Side-chain swaps in a minibinder against UPF0235 protein A2621_01495

The target, UPF0235 protein A2621_01495 from Alphaproteobacteria: MSCSKKIFIYLTPKAAQEKIGGMLEKEGKLYIRVSVKAPPKEGEANAALISFLSKTWGMPKSHIQLLSGAQSRYKTLLVQDLKGKITLPSQQTSLEI

The starting minibinder, 63 residues long: GLSPEEREKDAEVRRRIRELLKHIRGMTAVEAYREVKRIFREVGFTNVFLFNQYAFYVVLQVQ

A model of the two together, with the target as the first chain:
Amino acid sequence: MSCSKKIFIYLTPKAAQEKIGGMLEKEGKLYIRVSVKAPPKEGEANAALISFLSKTWGMPKSHIQLLSGAQSRYKTLLVQDLKGKITLPSQQTSLEI
Amino acid sequence: GLSPEEREKDAEVRRRIRELLKHIRGMTAVEAYREVKRIFREVGFTNVFLFNQYAFYVVLQVQ
Repeated sequence: MSCSKKIFIYLTPKAAQEKIGGMLEKEGKLYIRVSVKAPPKEGEANAALISFLSKTWGMPKSHIQLLSGAQSRYKTLLVQDLKGKITLPSQQTSLEI
Repeated sequence: GLSPEEREKDAEVRRRIRELLKHIRGMTAVEAYREVKRIFREVGFTNVFLFNQYAFYVVLQVQ
């Protein structure tokens, strides 16, 4: 059974690198800060955001839907099956290599 | 990789996060985020990359 979650994004376009940079509290919501290199025009930054998250979370772009904020830095995404894709970072065991 | 000091702090943060997760039901995303911040502060763990990853994971459990 698939599970969709609303994810709040604060997007910074025209950044030097693409990254998830932390979180921002605003009006009782918690936004994930994301940077993309694309400019903030004609949906380019939005497309870059979806592409970056698709790669970062290991899911197809079709699982990431922009619900609101197409013209705003503050975006709401609907993301399918995100919970199964995010785990605590594995503590790398010391391998004898 | 983590330095030996960072590994010790990471282990303690992970332990406290596992305890937090046992009682996360009913928390808001903001409350859970603030708990992770408090854990990192109390342990003295300043690794921003791991903080962001752990905070995101924990917040996701309540949303």

The site combines target strands bearing Met23, Glu25, Leu30 and Ile32 with a loop running through Ile86 to Gln91. The binder's helix 2 lies against the strands, helix 1 reaches the loop, and helix 3 spans both. All structures and binding changes here come from a computational model that evaluates predicted interfaces, and none is measured. Each candidate is compared with the parent sequence, the best design up to that point.

1. Ala29Arg makes predicted binding stronger and is carried forward. Alanine, in helix 2, rests against target Leu30, whereas arginine reaches out to hydrogen-bond with the backbone of target Lys6. That bond apparently outweighs the cost of putting a positive charge near target Lys5. The binder's backbone hydrogen bond to Lys5 also moves from Gln63 to Leu60.

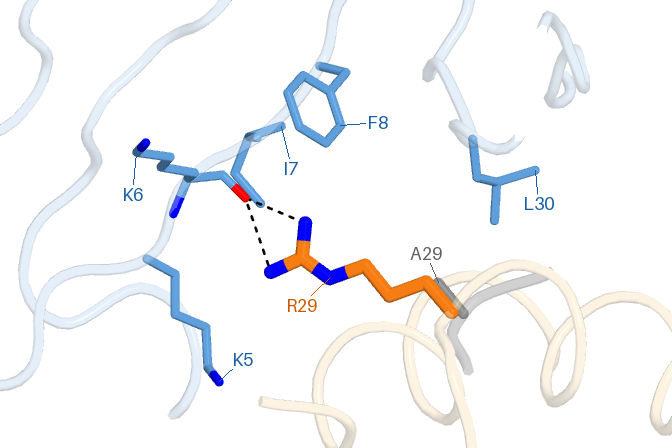
Ala29Arg near target Lys5, Lys6 and Leu30, with the old side chain gray, the new one orange and target residues blue. In every panel, a dashed line is a polar contact in that particular model; only those that persist from model to model count as bonds in the text.

2. Arg14Lys + Arg34Leu + Leu50Glu + Ala55Glu gives a large predicted loss. Position 14 leaves target Ser90, and position 34 loses its salt bridge to target Glu25. In helix 3, Glu50 trades a nonpolar contact with target Pro89 for a hydrogen bond to Ser90, while Glu55 bonds to the backbone of target Met23. The new bonds may not repay the lost salt bridge and the partial burial of charge, but no swap is isolated.

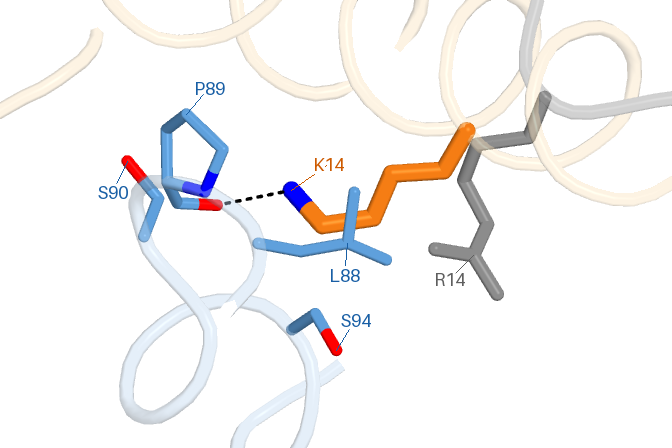
Arg14Lys with target Leu88, Pro89, Ser90 and Ser94.

3. Arg14Asn leaves computed binding about level, so the parent sequence stays. This helix 1 residue moves its contact from target Ser90 to Gln91, suggesting that the loop has no particular need for a positive charge here.

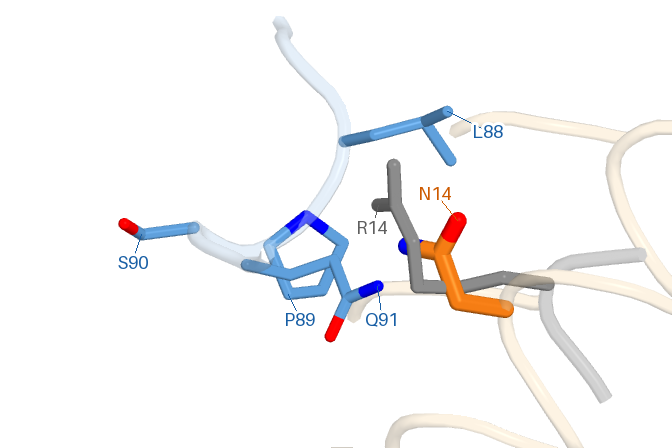
Arg14Asn beside target Leu88 through Gln91.

4. Phe56Leu ranks higher and joins the parent sequence. The helix 3 ring contacts target Met23, Ile32, Trp57 and Ile86; leucine keeps the first two and adds Ile20. A smaller, branched side chain may fit this hydrophobic patch more comfortably. Elsewhere, binder Arg14 gains a hydrogen bond to the backbone of target Pro89, and binder Arg29 no longer sits close to the like charge of target Lys5.

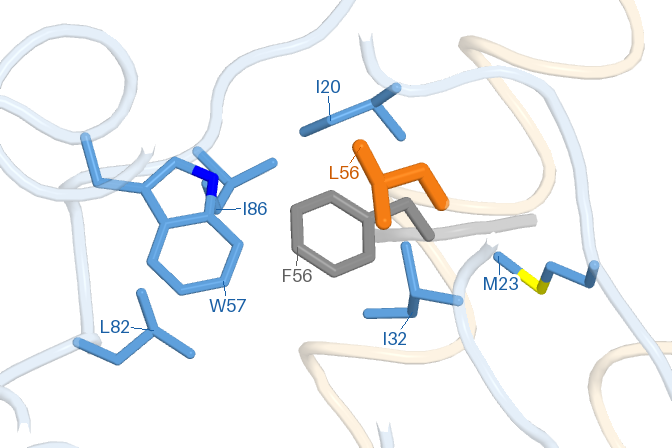
Phe56Leu among target Ile20, Met23, Ile32, Trp57 and Ile86.

5. With Tyr33Lys, computed binding goes down sharply. Lysine, in helix 2, still meets target Met23 and Leu30, but a charged, flexible chain probably covers these nonpolar residues less well than a ring. Binder Val30 also loses target Lys29, and binder Leu56 loses target Met23.

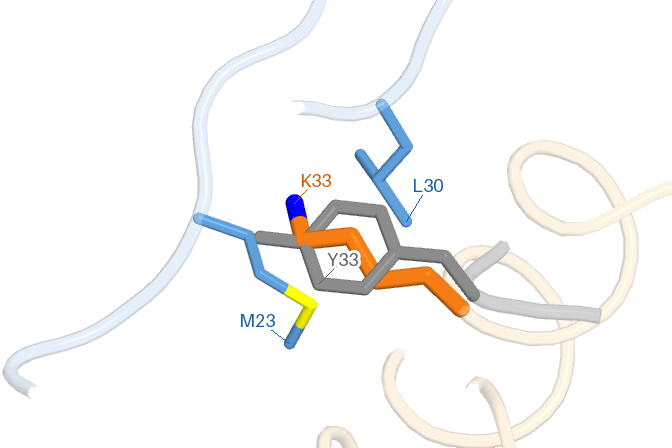
Tyr33Lys against target Met23 and Leu30.

6. Pro4Leu + Asp10Gln + Arg14Gln + Val62Leu is predicted to bind more tightly, and all four swaps are kept. Gln10 hydrogen-bonds to the backbone of target Ser90, where aspartate had no lasting partner. Position 14 exchanges its bond to target Pro89 for contact with Gln91. Position 4 stays off the interface, and position 62 keeps a backbone bond to target Lys5. The visible changes lie along the target loop, though the gain cannot be assigned to one swap.

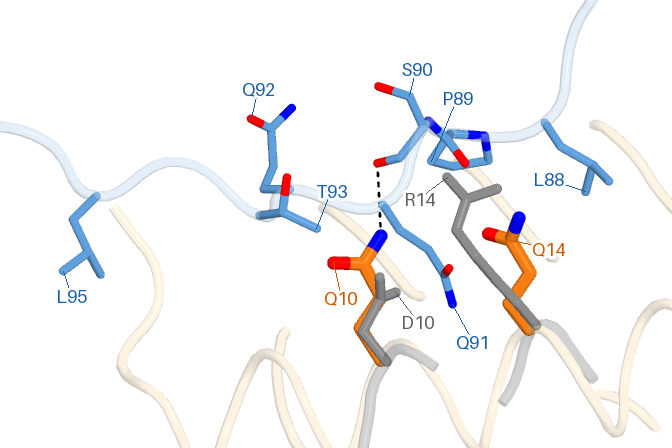
Arg14Gln and Asp10Gln along target Pro89, Ser90 and Gln91.

7. Val59Ala ranks about the same and is not adopted. Valine, in helix 3, touches target Met23 and Leu30, while alanine only grazes Leu30. Binder Val30 now reaches that leucine, which may compensate.

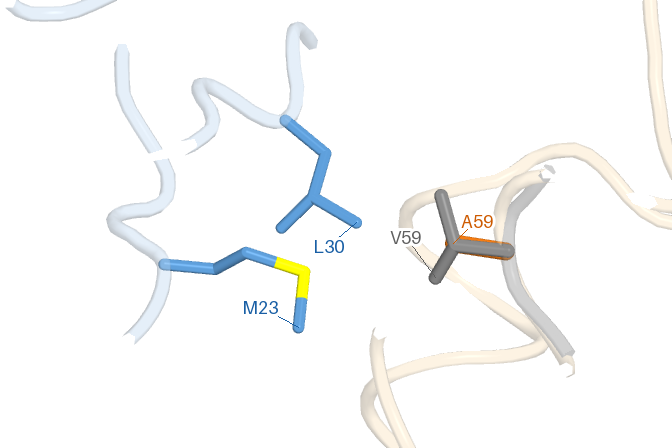
Val59Ala beside target Met23 and Leu30.

8. Tyr57Phe makes no real difference to predicted binding, and tyrosine stays. Either ring lies along target Ile86, Thr87 and Leu88, so the hydroxyl at this helix 3 position seems dispensable.

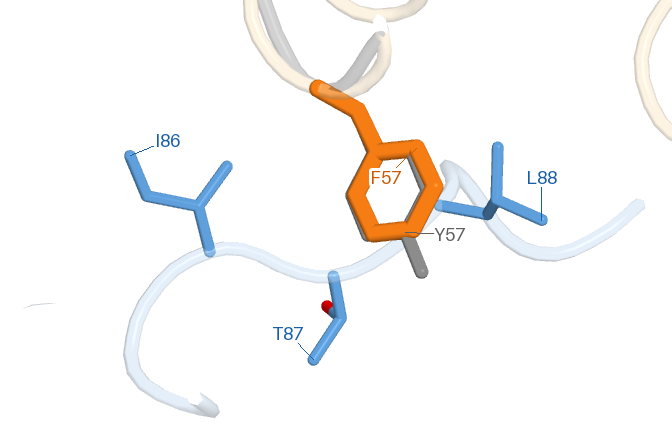
Tyr57Phe along target Ile86, Thr87 and Leu88.

9. Asn52Thr is predicted to bind far more weakly. Asparagine, in helix 3, sits against target Gly22; threonine bonds to that glycine's backbone and touches target Ile20. Other contacts appear, but binder Leu56, Arg29 and Val30 lose target Ile20, Leu30 and Lys29, respectively. Branching close to the backbone may unsettle the surrounding fit by more than a new hydrogen bond is worth.

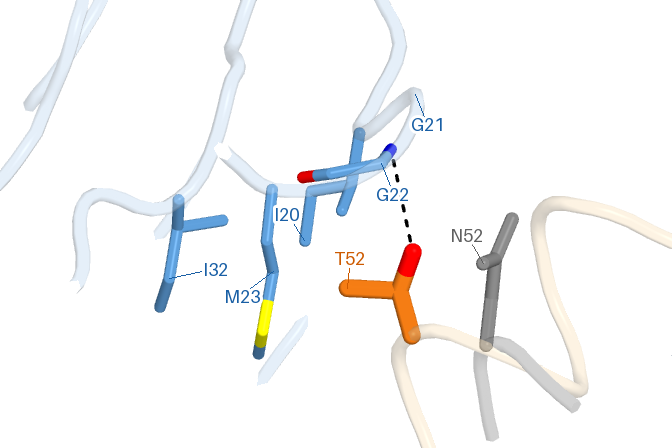
Asn52Thr near target Ile20, Gly21, Gly22 and Met23.

10. Computed binding holds steady with Arg7Val, which is not kept. Both side chains merely brush the target loop around Gln92 and Thr93, consistent with a peripheral role for this part of helix 1.

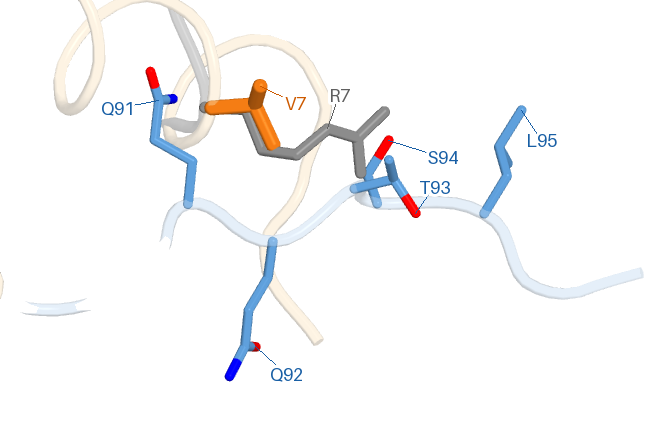
Arg7Val facing target Gln91 through Leu95.

11. Arg18Ala ranks level with the parent sequence, which stands. Shortening this helix 1 side chain removes only a glancing contact with target Leu88, so there is probably little to lose.

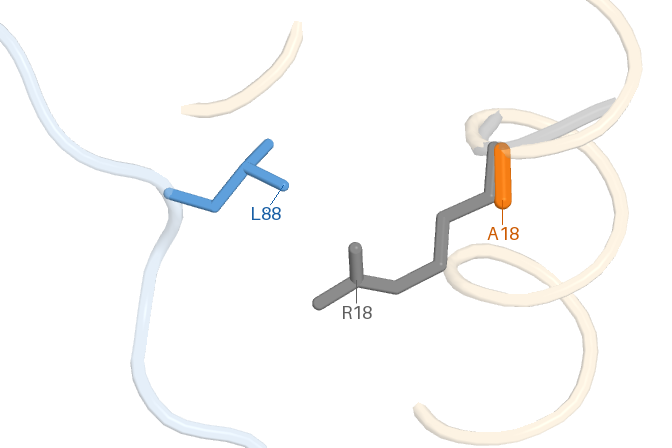
Arg18Ala near target Leu88.

12. Gln10Asp + Gln14Lys + Arg29Ala + Ala55Ser ranks lower. Positions 10 and 29 lose their hydrogen bonds to the target backbone at Ser90 and Lys6, and Lys14 only skims the loop. Ser55 gains closer contact with target Met23, but binder Leu60 loses target Lys5 and Ile32. Undoing the first candidate's swap plausibly contributes, although the effects are mixed together.

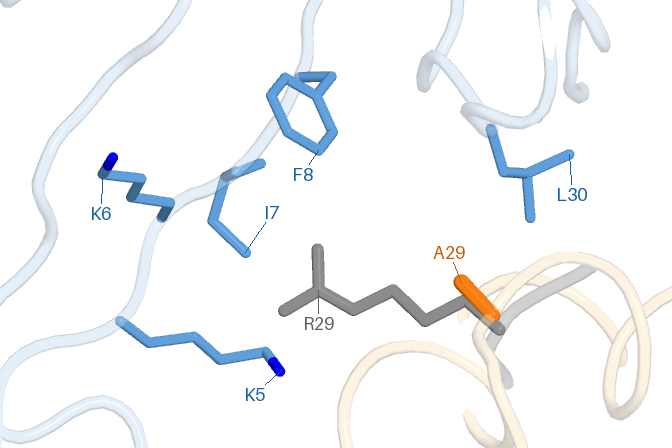
Arg29Ala with target Lys5, Lys6 and Leu30.

13. For Gln14Arg + Arg34Tyr + Asn52Ala + Gln61Lys, predicted binding is much weaker. The binder cannot be placed reliably, so its new contacts are unknown. The swaps remove side chains that met target Gln91, Glu25, Gly22 and, faintly, Lys5. As in candidate 2, losing the Glu25 salt bridge is a possible but unproven cause.

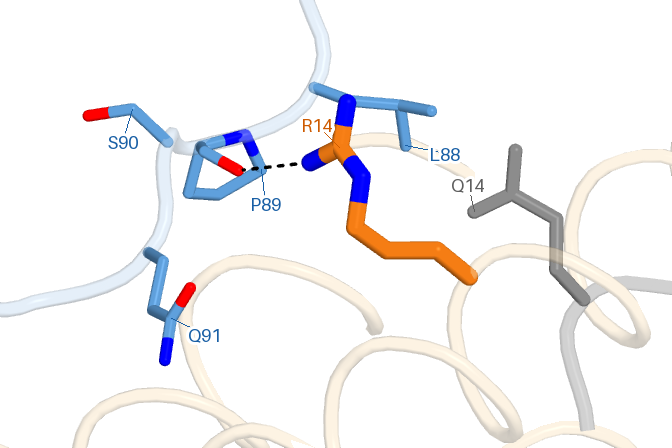
Gln14Arg with target Leu88 through Gln91.

14. Asn52Arg brings neither a predicted gain nor a loss, and asparagine stays. Arginine keeps the contact with target Gly22 and adds packing and a backbone hydrogen bond at Gly21. Since a long side chain is tolerated, threonine's problem is more likely shape than size.

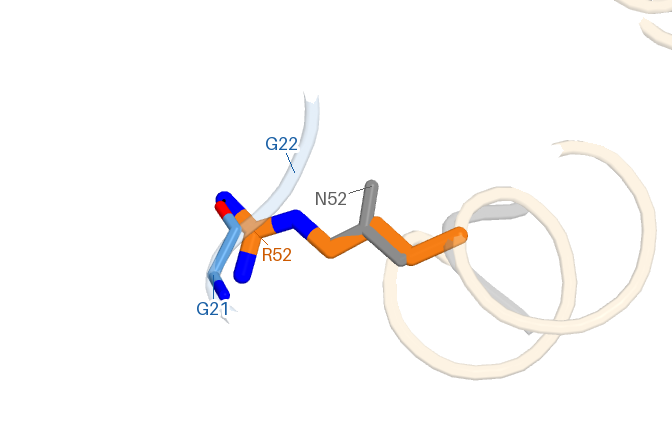
Asn52Arg over target Gly21 and Gly22.

15. Tyr33Leu + Leu50Ile + Tyr57Ile + Leu60Lys ranks far lower, and no dependable binding arrangement emerges. Position 50, originally against target Pro89, stays nonpolar, but the rings covering target Met23 and Leu30 and the Ile86 to Leu88 stretch are gone. Lysine also replaces a leucine nestled among target Ile32, Leu82 and Ile86. Together these changes probably disrupt the hydrophobic center of the interface.

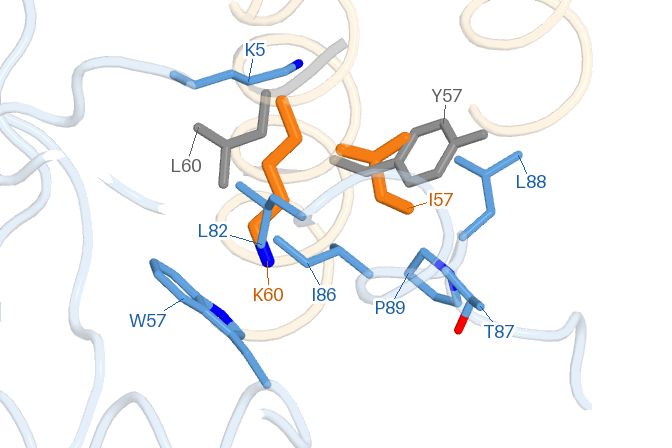
Leu60Lys and Tyr57Ile, laid onto the parent sequence's pose, near target Leu82, Ile86 and Leu88.

16. Arg29Gln sends computed binding steeply down. Glutamine still touches target Leu30 but loses the bond to the Lys6 backbone, and binder Tyr33 parts from target Glu25. This single swap supports the idea that arginine's reach and hydrogen-bonding tip matter here.

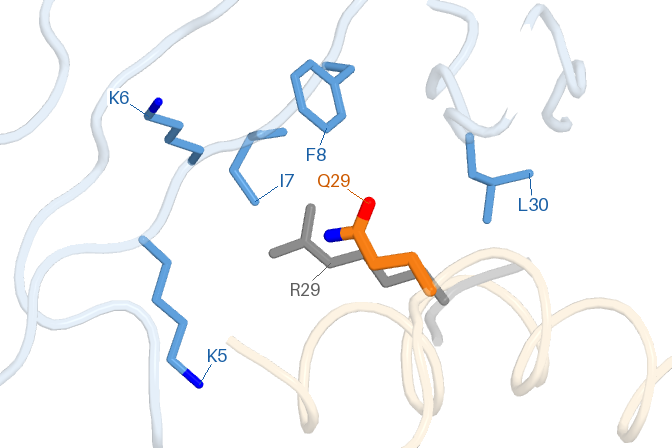
Arg29Gln near target Lys5, Lys6 and Leu30.

17. Gln63Tyr is predicted to bind more weakly. The binder's last residue goes from faint contact with target Ser4 and Lys5 to resting against Cys3. The contacts do not explain the loss.

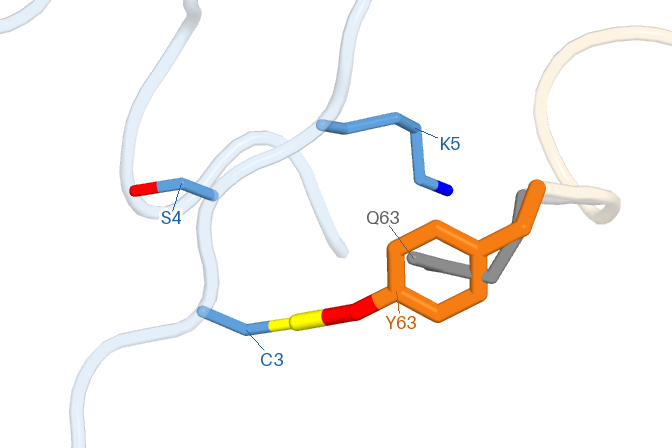
Gln63Tyr beside target Cys3, Ser4 and Lys5.

18. Gln10Glu leaves predicted binding essentially unchanged and is not carried forward. The bond to target Ser90 disappears, the binder shifts, and its Tyr54 and Tyr57 lose target Pro89 and Thr87, respectively. This tolerance cautions against crediting the Ser90 bond with the gain in candidate 6.

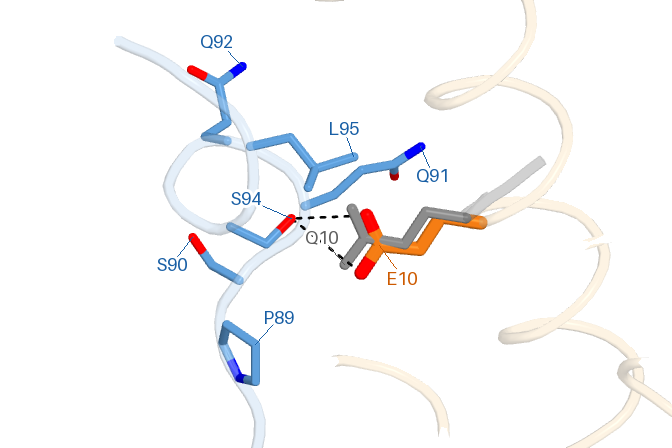
Gln10Glu near target Pro89, Ser90 and Gln91.

19. Arg29Asp + Tyr33Gln + Asn52Gln + Val59Gln produces a large predicted loss, with no trustworthy placement of the binder. Aspartate cannot donate the bond arginine made to target Lys6, and polar amides replace the ring and valine that covered target Met23 and Leu30. The results for Arg29Gln and Tyr33Lys make positions 29 and 33 the likeliest causes.

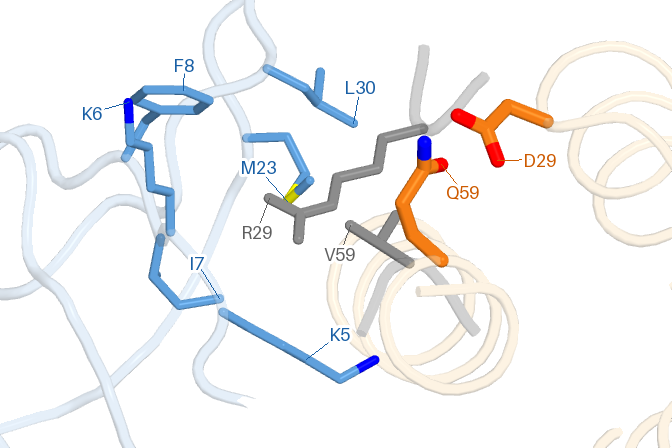
Val59Gln and Arg29Asp with target Lys5, Lys6, Met23 and Leu30.

The best design is candidate 6, which carries Pro4Leu + Asp10Gln + Arg14Gln + Ala29Arg + Phe56Leu + Val62Leu. Its predicted binding is far stronger than that of the starting design, and its interface is modelled with confidence.

Its sequence: GLSLEEREKQAEVQRRIRELLKHIRGMTRVEAYREVKRIFREVGFTNVFLFNQYALYVVLQLQ

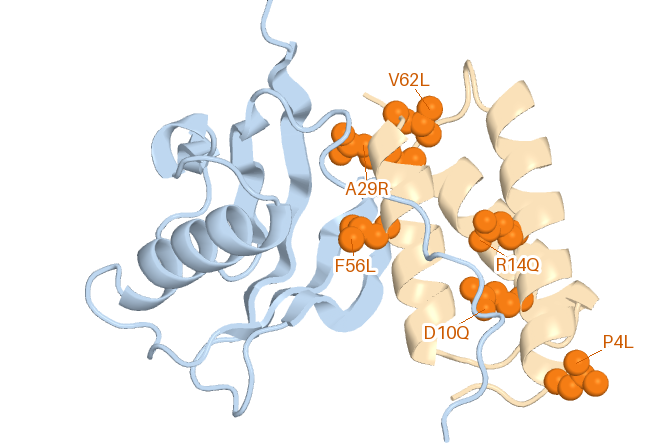
The final complex, with the target pale blue, the binder pale orange and side chains that differ from the start as orange spheres.

Against this target, the predictions favor a hydrophobic center edged with hydrogen bonds. The clearest preferences in the binder are arginine at 29, reaching the target's Lys6 backbone; leucine at 56, against target Ile20, Met23 and Ile32; and tyrosine at 33, over target Met23 and Leu30. Either tyrosine or phenylalanine serves at 57 along the target loop. Nonpolar Leu60 and the Arg34 salt bridge to target Glu25 look worth keeping, though that evidence comes only from combined swaps.

Binder positions 7, 10, 14, 18 and 59 each tolerate the single swap tried, and 52 accepts asparagine or arginine. The predictions disfavor shorter side chains at 29, lysine at 33, threonine at 52 and tyrosine at 63, and they suggest avoiding any added hydrogen bond that comes at the expense of the surrounding packing.